# Tuning an antibody against a helix-turn-helix protein

The target is a helix-turn-helix protein from Thermoanaerobacterium, possibly just one domain of it.

Target: MVNVINEILIKYGLTQKQLSQKVYISQRQLIRIKKGESRPGNKFITGLKNAFPEIDLNELIENIK

The site spans helical stretches near the N-terminus and a connecting loop. The binder is an antibody Fv that initially has no reliable modelled pose.

Starting design: VH: QVQLVESGAEVKKPGSSVKVSCKASGGTFSNSFISWVRQAPGQGPEWMGGIAIAPGTTKYAPKFQGRVTITADDFAGTVYMELSSLRSEDTAMYYCAKGSSETPAMTFDVWGKGTTVTVSS VL: QSVLTQPPSVSAAPGQKVTISCSGSSSNIGDHFVSWYQQLPGTAPKLLIYDDSDRPSGIPDRFSGSKSGTSATLGITGLQTGDEADYYCGTEGNGDTMDIVFGGGTKLTVL

A model of the two together, with the target as the first chain:
Amino acid sequence: MVNVINEILIKYGLTQKQLSQKVYISQRQLIRIKKGESRPGNKFITGLKNAFPEIDLNELIENIK
Amino acid sequence: QVQLVESGAEVKKPGSSVKVSCKASGGTFSNSFISWVRQAPGQGPEWMGGIAIAPGTTKYAPKFQGRVTITADDFAGTVYMELSSLRSEDTAMYYCAKGSSETPAMTFDVWGKGTTVTVSS
Amino acid sequence: QSVLTQPPSVSAAPGQKVTISCSGSSSNIGDHFVSWYQQLPGTAPKLLIYDDSDRPSGIPDRFSGSKSGTSATLGITGLQTGDEADYYCGTEGNGDTMDIVFGGGTKLTVL
Repeated sequence: MVNVINEILIKYGLTQKQLSQKVYISQRQLIRIKKGESRPGNKFITGLKNAFPEIDLNELIENIK
Repeated sequence: QVQLVESGAEVKKPGSSVKVSCKASGGTFSNSFISWVRQAPGQGPEWMGGIAIAPGTTKYAPKFQGRVTITADDFAGTVYMELSSLRSEDTAMYYCAKGSSETPAMTFDVWGKGTTVTVSS
Repeated sequence: QSVLTQPPSVSAAPGQKVTISCSGSSSNIGDHFVSWYQQLPGTAPKLLIYDDSDRPSGIPDRFSGSKSGTSATLGITGLQTGDEADYYCGTEGNGDTMDIVFGGGTKLTVL
């Protein structure tokens, strides 16, 4: 979980706020997903796919709530 | 374990340019966002900009937009920062810095030792 | 003049507690995560706190971070002489472009 989200931040040069805005979640929820304290929802995964269509999200999709 | 080493200290005249390098070793260079941060004597750090190595995408702080150019040589594992139209206010310690695997890209957990750039006439 | 305001200096005796404040605005501290850095004389900054309150590996729990509104606080308990350093807060500076802003620093003296 952490690796994929950090890879997106690095690859696109984004802050955590910028990413959370693109996928319509709070910054705190983004941190909880990164830490494995919360599972990613369908809205989050859809938001990532729409914003970053070239990124492989299979690991995240396998961990949907 | 990632290490960052900047090139040696430089003394420059006003109006000239400086190009500083940052060699990264250890870890995966291509999965890095490497930033340049400077610090004038007695002042806080200033973020200048950075580069996402894999896509080659650069980001620049508004204060430095137009004067700073950041590039990378993926094969050499090296990032470059060029600052043009130098002024005495550009006299500072210049660092390259990055996040670790557990911290966000814009939270600097790995720093080089720094290199001085002195601008004097 | 720094966008983020820190007291220029603080001091306390060994074993005591100190706090260092960092004041900003809704567009920086209010909307973004805060980091804290320690800079020992002659060295590069060292990350102490990220994401408002998280510690990287190797940072002891006597260093703590918190945030309320547009203000952040670094807490240091059990002060040691080796804690004498400059301390900087950092955060994103606006919402339109990427920018990272830092405070002007606080010199901690351990008496």

Binder residues are marked HC (heavy chain) or LC (light chain) and numbered sequentially along each chain; unmarked residues are the target's. Each candidate modifies the working design, the best so far. All structures and binding effects are computed, and none has been tested experimentally.

## HC p.Gly99Met

What is the predicted binding consequence of HC p.Gly99Met?

Result: Enhanced predicted binding; the replacement is kept. A pose emerges, with this CDR-H3 methionine grazing Ile10. It may offer a hydrophobic surface that glycine lacks.

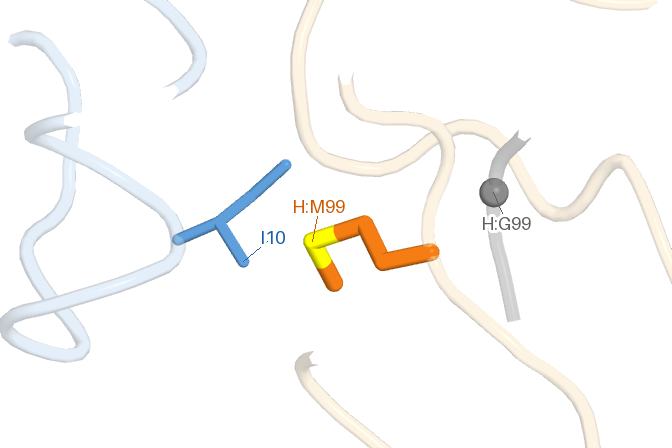
HC p.Gly99Met near Ile10, with the old binder overlaid on the new pose (old side chain gray, new orange, target blue). Dashes in these pictures mark polar contacts in a single prediction; the discussion ignores those that don't recur across predictions.

## HC p.Ser30Arg + HC p.Pro104Lys

Where does this candidate stand relative to the working design?

Result: Ahead in predicted binding; both replacements are kept. HC position 30, in CDR-H1, makes no steady contact either way. In CDR-H3, proline brushes Asn6 and Lys34, whereas lysine packs against Val2, plausibly through its hydrocarbon stem. HC Ala105 loses Leu9, and LC Asp52 its salt bridge with Lys35. Neither replacement can be credited alone.

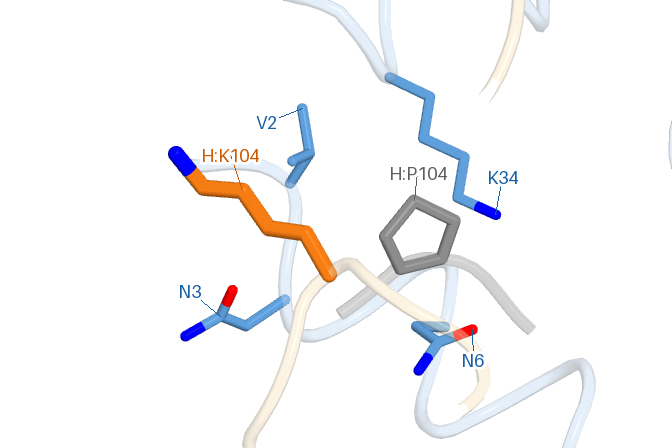
HC p.Pro104Lys with Val2, Asn3, Asn6 and Lys34.

## HC p.Thr57Asn + LC p.Met98Ile

Is this pair beneficial, detrimental or neutral?

Result: Detrimental to predicted binding. In CDR-H2, asparagine trades threonine's light contacts with Tyr12 and Gly13 for a hydrogen bond to the Tyr12 backbone. In CDR-L3, methionine rests on Gly13, while isoleucine only skims Leu14 and Thr15. The lost packing may outweigh both that bond and another from the HC Glu102 backbone to Asn3.

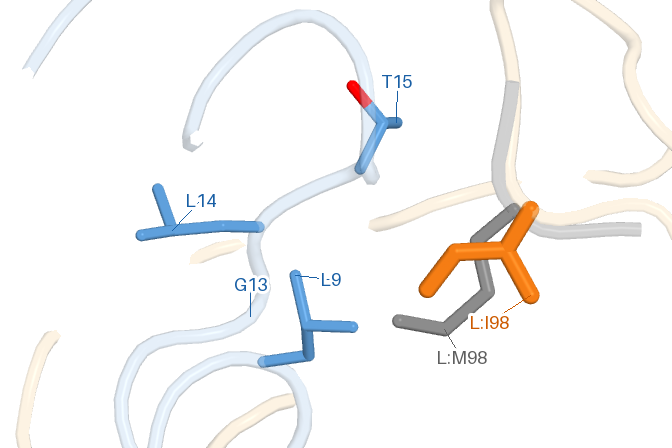
LC p.Met98Ile with Leu9, Gly13, Leu14 and Thr15.

## HC p.Lys104Gln + LC p.Met98Leu

What would you expect from these two replacements?

Result: Expect much weaker binding. The original residues pack against Val2 and Gly13 respectively, and the candidate has no reliable pose. Either shorter side chain could be responsible.

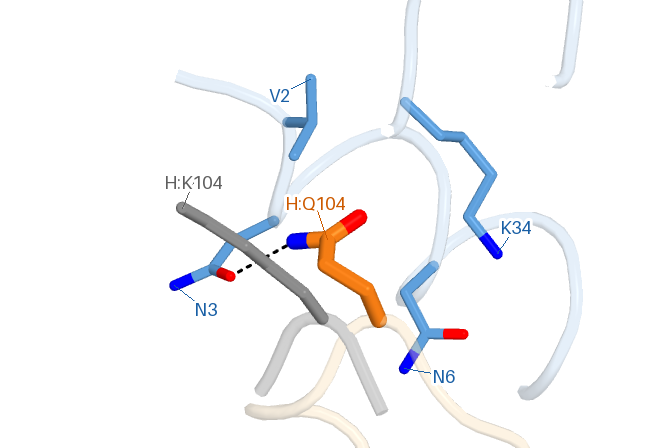
HC p.Lys104Gln with Val2, Asn3, Asn6 and Lys34.

## HC p.Ala52Ile

Would you agree that HC p.Ala52Ile improves predicted binding?

Result: Disagree; it is predicted to bind far worse. This CDR-H2 alanine sits against Tyr12. Isoleucine meets Ile10 instead, the pose shifts, and HC Phe33 leaves Gly13. New contacts from HC Lys104 to Asn6 and Lys35, and from LC Asp31 to Gln27, do not compensate. The space seems too tight.

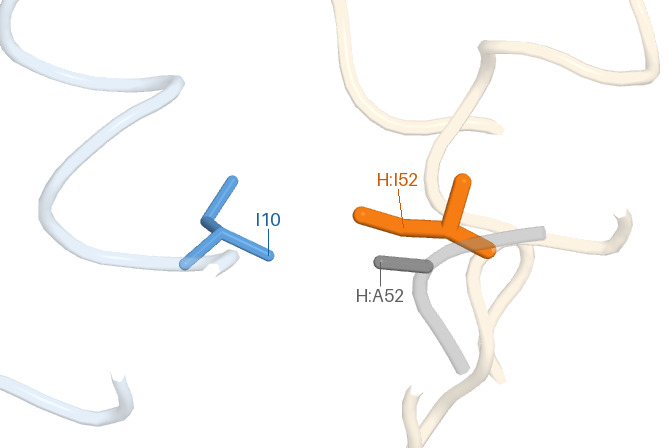
HC p.Ala52Ile near Ile10, with the old binder overlaid on the new pose.

## HC p.Ser101Gly + LC p.Asp31Asn

With this pair, is modelled binding tightened or loosened?

Result: Loosened, by the prediction. In CDR-H3, serine packs against Glu7, while glycine merely brushes it and its neighbors. In CDR-L1, aspartate forms a salt bridge with Arg28 and packs against Ile31; neutral asparagine has only a backbone hydrogen bond to Gln16. HC Lys59 gains packing on Gly13. The lost charge is a plausible cause, though not isolated.

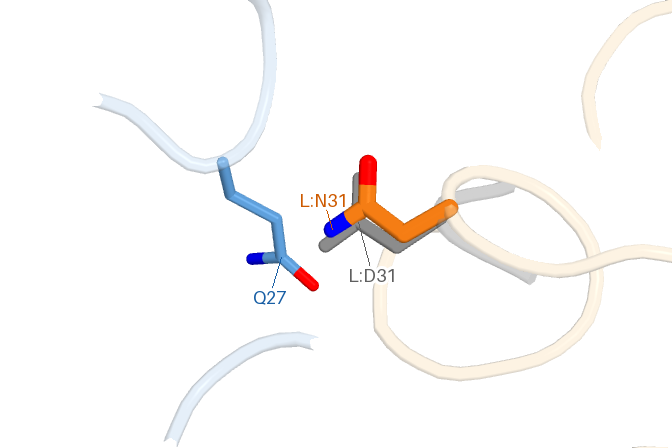
LC p.Asp31Asn near Gln27, with the old binder overlaid on the new pose.

## HC p.Asn31Asp

What does HC p.Asn31Asp mean for binding?

Result: Essentially unaltered predicted binding; it is not kept. Both CDR-H1 residues just graze Lys11, and the added charge forms no salt bridge. The HC Glu102 backbone bond to Asn3 reappears without evident benefit.

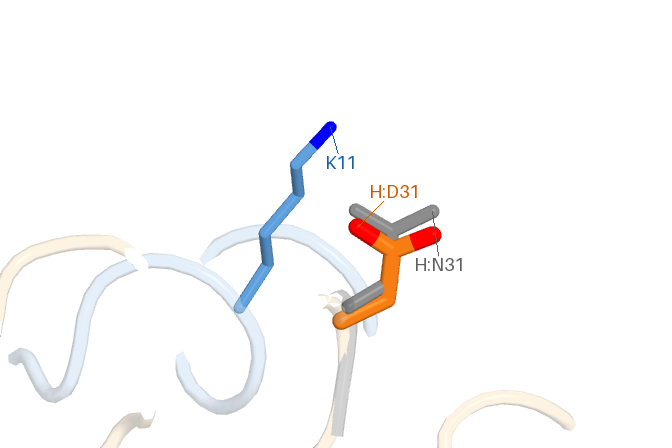
HC p.Asn31Asp with Lys11.

## HC p.Ala52His

Where does HC p.Ala52His stand against the working design?

Result: Far behind in predicted binding. Alanine's packing against Tyr12 gives way to no dependable pose. A histidine ring probably needs more room than this spot allows.

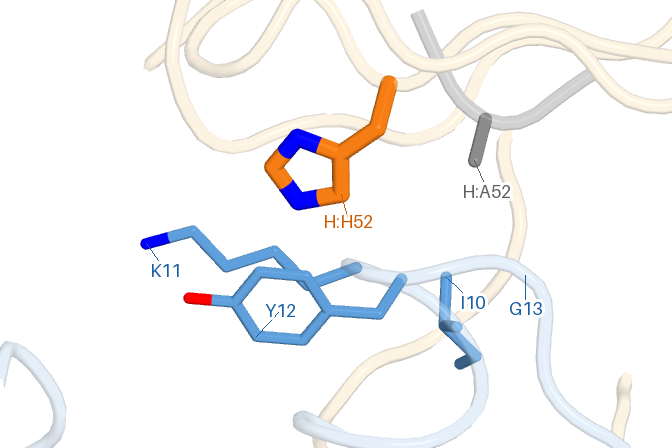
HC p.Ala52His with Ile10, Lys11, Tyr12 and Gly13.

## HC p.Ser101Tyr + LC p.Phe33Tyr

Which label fits this pair: beneficial, detrimental or neutral?

Result: Detrimental, as predicted. The HC tyrosine extends serine's Glu7 packing to Ile10 and Lys11. The CDR-L1 tyrosine keeps phenylalanine's packing on Lys35 and swaps that on Lys34 for a hydrogen bond to its backbone. These richer contacts do not explain the decline.

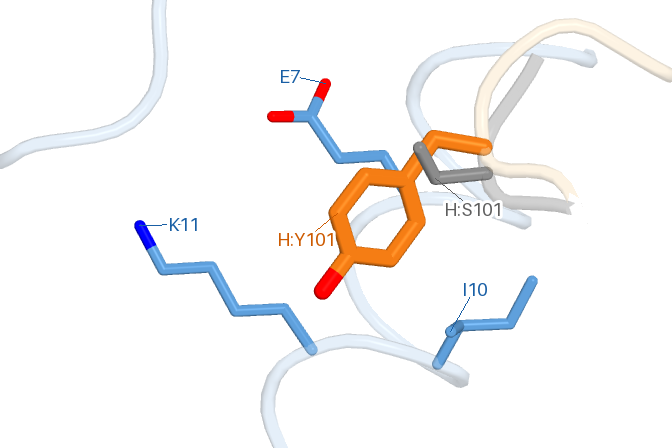
HC p.Ser101Tyr with Glu7, Ile10 and Lys11.

## LC p.Asp31Tyr

What would you expect if LC p.Asp31Tyr were applied?

Result: Expect far weaker binding. Aspartate engages Arg28 and Ile31, but with tyrosine no pose is trustworthy. The large neutral ring cannot reproduce the salt bridge.

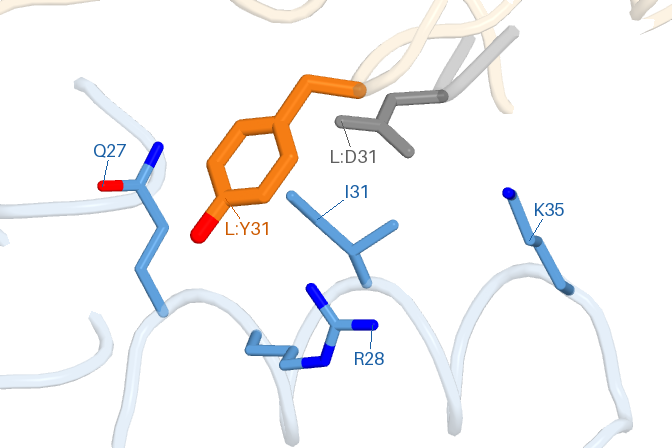
LC p.Asp31Tyr with Gln27, Arg28, Ile31 and Lys35.

## LC p.Asp31His

Does LC p.Asp31His make a better predicted binder: agree or disagree?

Result: Disagree; predicted binding is much worse, with no settled pose. Histidine can form hydrogen bonds but offers Arg28 no negative charge.

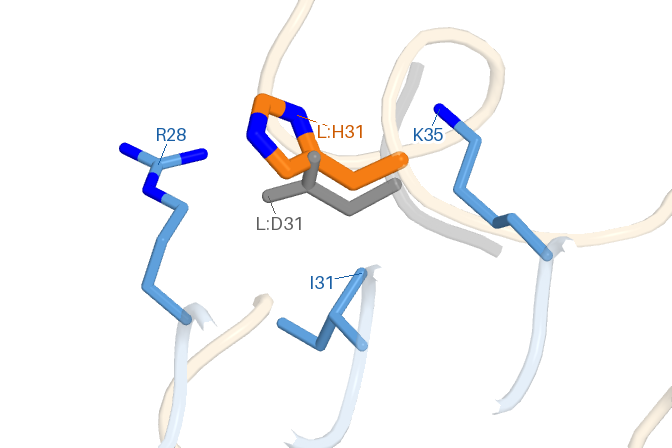
LC p.Asp31His with Arg28, Ile31 and Lys35.

## LC p.Asp31Ala

Does LC p.Asp31Ala tighten or loosen modelled binding?

Result: Greatly loosened in the model, again without a reliable pose. Alanine is small, so crowding cannot account for every loss here. The common factor appears to be the missing carboxylate opposite Arg28.

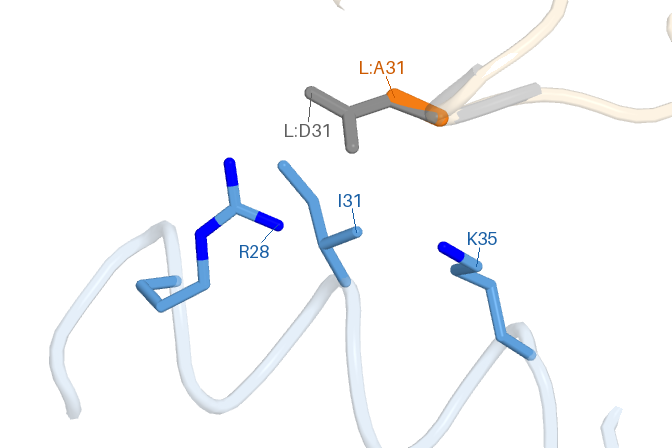
LC p.Asp31Ala, overlaid on the earlier design's pose, with Arg28, Ile31 and Lys35.

## HC p.Thr57Asp

How would you summarise the effect of HC p.Thr57Asp?

Result: Reduced predicted binding. Aspartate keeps threonine's faint touch on Tyr12 but loses Gly13, and the HC Glu102 backbone again bonds to Asn3. A short, strongly polar side chain may suit this uncharged patch poorly.

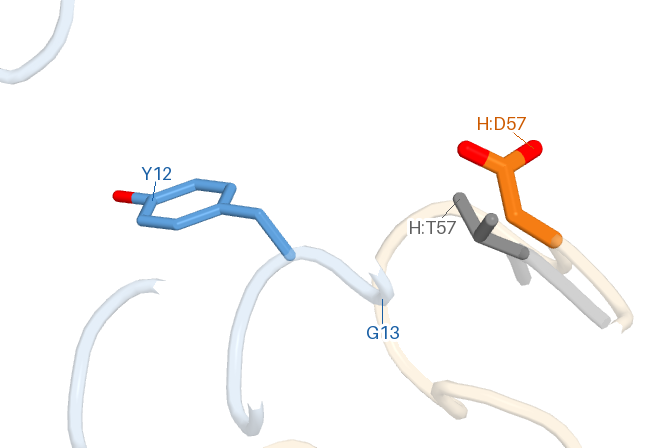
HC p.Thr57Asp with Tyr12 and Gly13.

## LC p.Gly95Gln + LC p.Asp96Asn

Where does this CDR-L3 pair stand relative to the working design?

Result: Behind in predicted binding. Glycine skims Thr15, Lys17 and Gln27; glutamine packs against Gln16 and Ile31 and bonds backbone to backbone with Lys17. Asparagine keeps aspartate's light contacts with Thr15 and Lys17 and adds Gln27. Losing glycine's flexibility, or the charge near Lys17, might outweigh these gains.

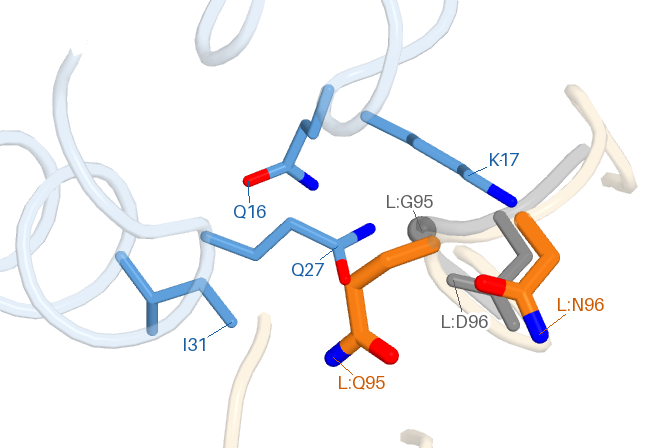
LC p.Gly95Gln + LC p.Asp96Asn with Gln16, Lys17, Gln27 and Ile31.

## HC p.Ala52Val

Is HC p.Ala52Val beneficial, detrimental or neutral?

Result: Strongly detrimental to predicted binding. Valine packs against Lys11 rather than Tyr12, and HC Phe33 loses Gly13 while HC Lys59 gains it. Even this modest enlargement seems too much.

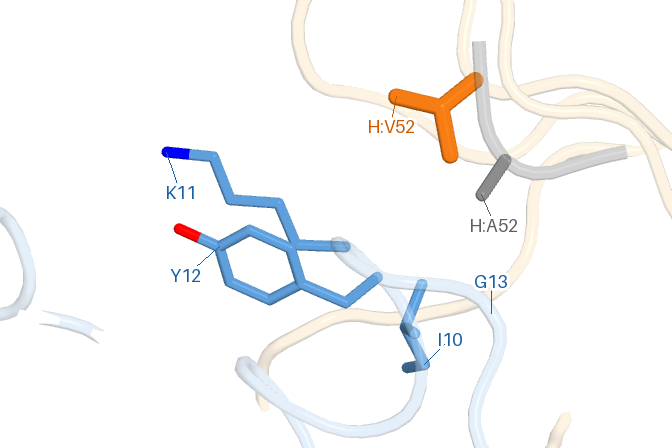
HC p.Ala52Val with Ile10, Lys11, Tyr12 and Gly13.

## HC p.Glu102Leu

What would you expect from HC p.Glu102Leu?

Result: Expect stronger binding, probably; the replacement is kept. This CDR-H3 glutamate only brushes Asn3, whereas the leucine's backbone hydrogen-bonds to it. That bond also arises in candidates that do not improve, so it cannot fully explain the gain. Removing a negative charge from the loop may help.

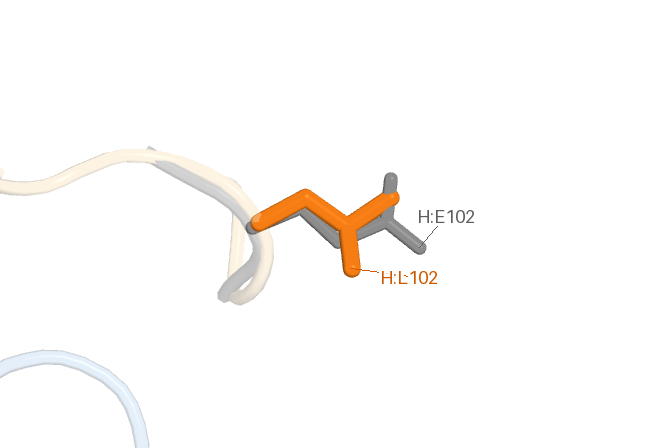
HC p.Glu102Leu, with no target residue close enough to be drawn.

## HC p.Thr57Met

Would you agree that HC p.Thr57Met is the better predicted binder?

Result: Disagree; predicted binding is about equal, and threonine stays. In the current working design threonine packs against Gly13, and methionine does likewise. Keeping that contact may matter more than side-chain length.

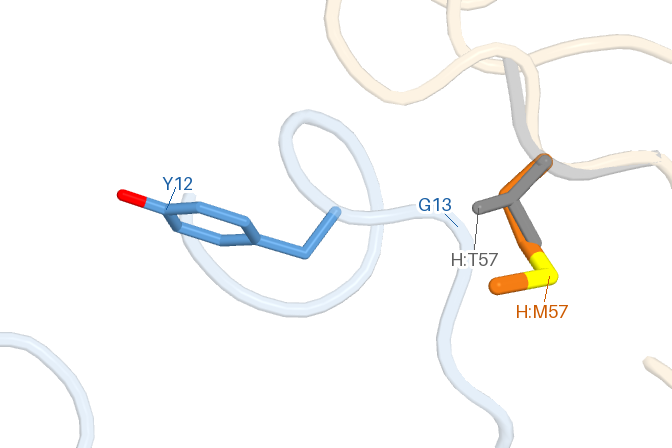
HC p.Thr57Met with Tyr12 and Gly13.

## The final design

The best design carries HC p.Ser30Arg + HC p.Gly99Met + HC p.Glu102Leu + HC p.Pro104Lys. It is predicted to bind far better than the start, with moderate confidence in its interface.

Final design: VH: QVQLVESGAEVKKPGSSVKVSCKASGGTFRNSFISWVRQAPGQGPEWMGGIAIAPGTTKYAPKFQGRVTITADDFAGTVYMELSSLRSEDTAMYYCAKMSSLTKAMTFDVWGKGTTVTVSS VL: QSVLTQPPSVSAAPGQKVTISCSGSSSNIGDHFVSWYQQLPGTAPKLLIYDDSDRPSGIPDRFSGSKSGTSATLGITGLQTGDEADYYCGTEGNGDTMDIVFGGGTKLTVL

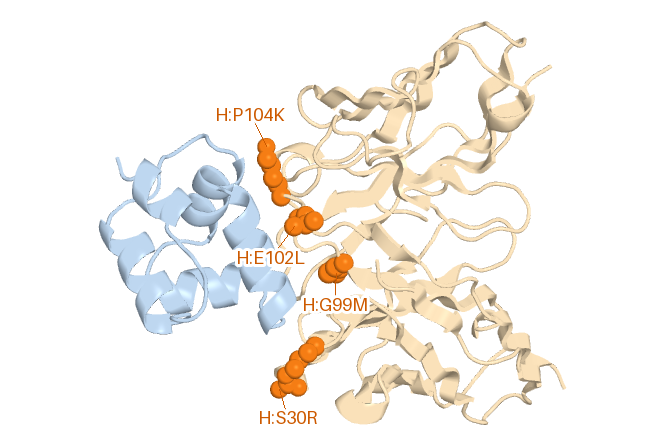
The final complex, target pale blue and binder pale orange, with side chains that differ from the start as orange spheres.

## What does this target want from a binder?

Along the N-terminal helix, the predictions favor hydrocarbon packing: HC Met99 and HC Phe33 on Ile10, HC Met106 on Leu9, and HC Lys104 on Val2. The CDR-H3 backbone adds hydrogen bonds to Asn3 and Asn6, with leucine preferred over glutamate at HC position 102.

Around Tyr12 and Gly13, they favor a close fit: small alanine at HC position 52, threonine or methionine at HC position 57, and LC Met98 left in place. HC Lys59 hydrogen-bonds to the Gly13 backbone and Gln18.

Opposite the basic residues, they favor acids. LC Asp31 with Arg28 is the best supported; LC Glu92 with Lys34 and LC Asp96 with Lys17 also form salt bridges in the final model.

The predictions argue against enlarging HC Ala52, neutralizing LC Asp31, placing aspartate at HC position 57, or assuming that more contacts mean a better design.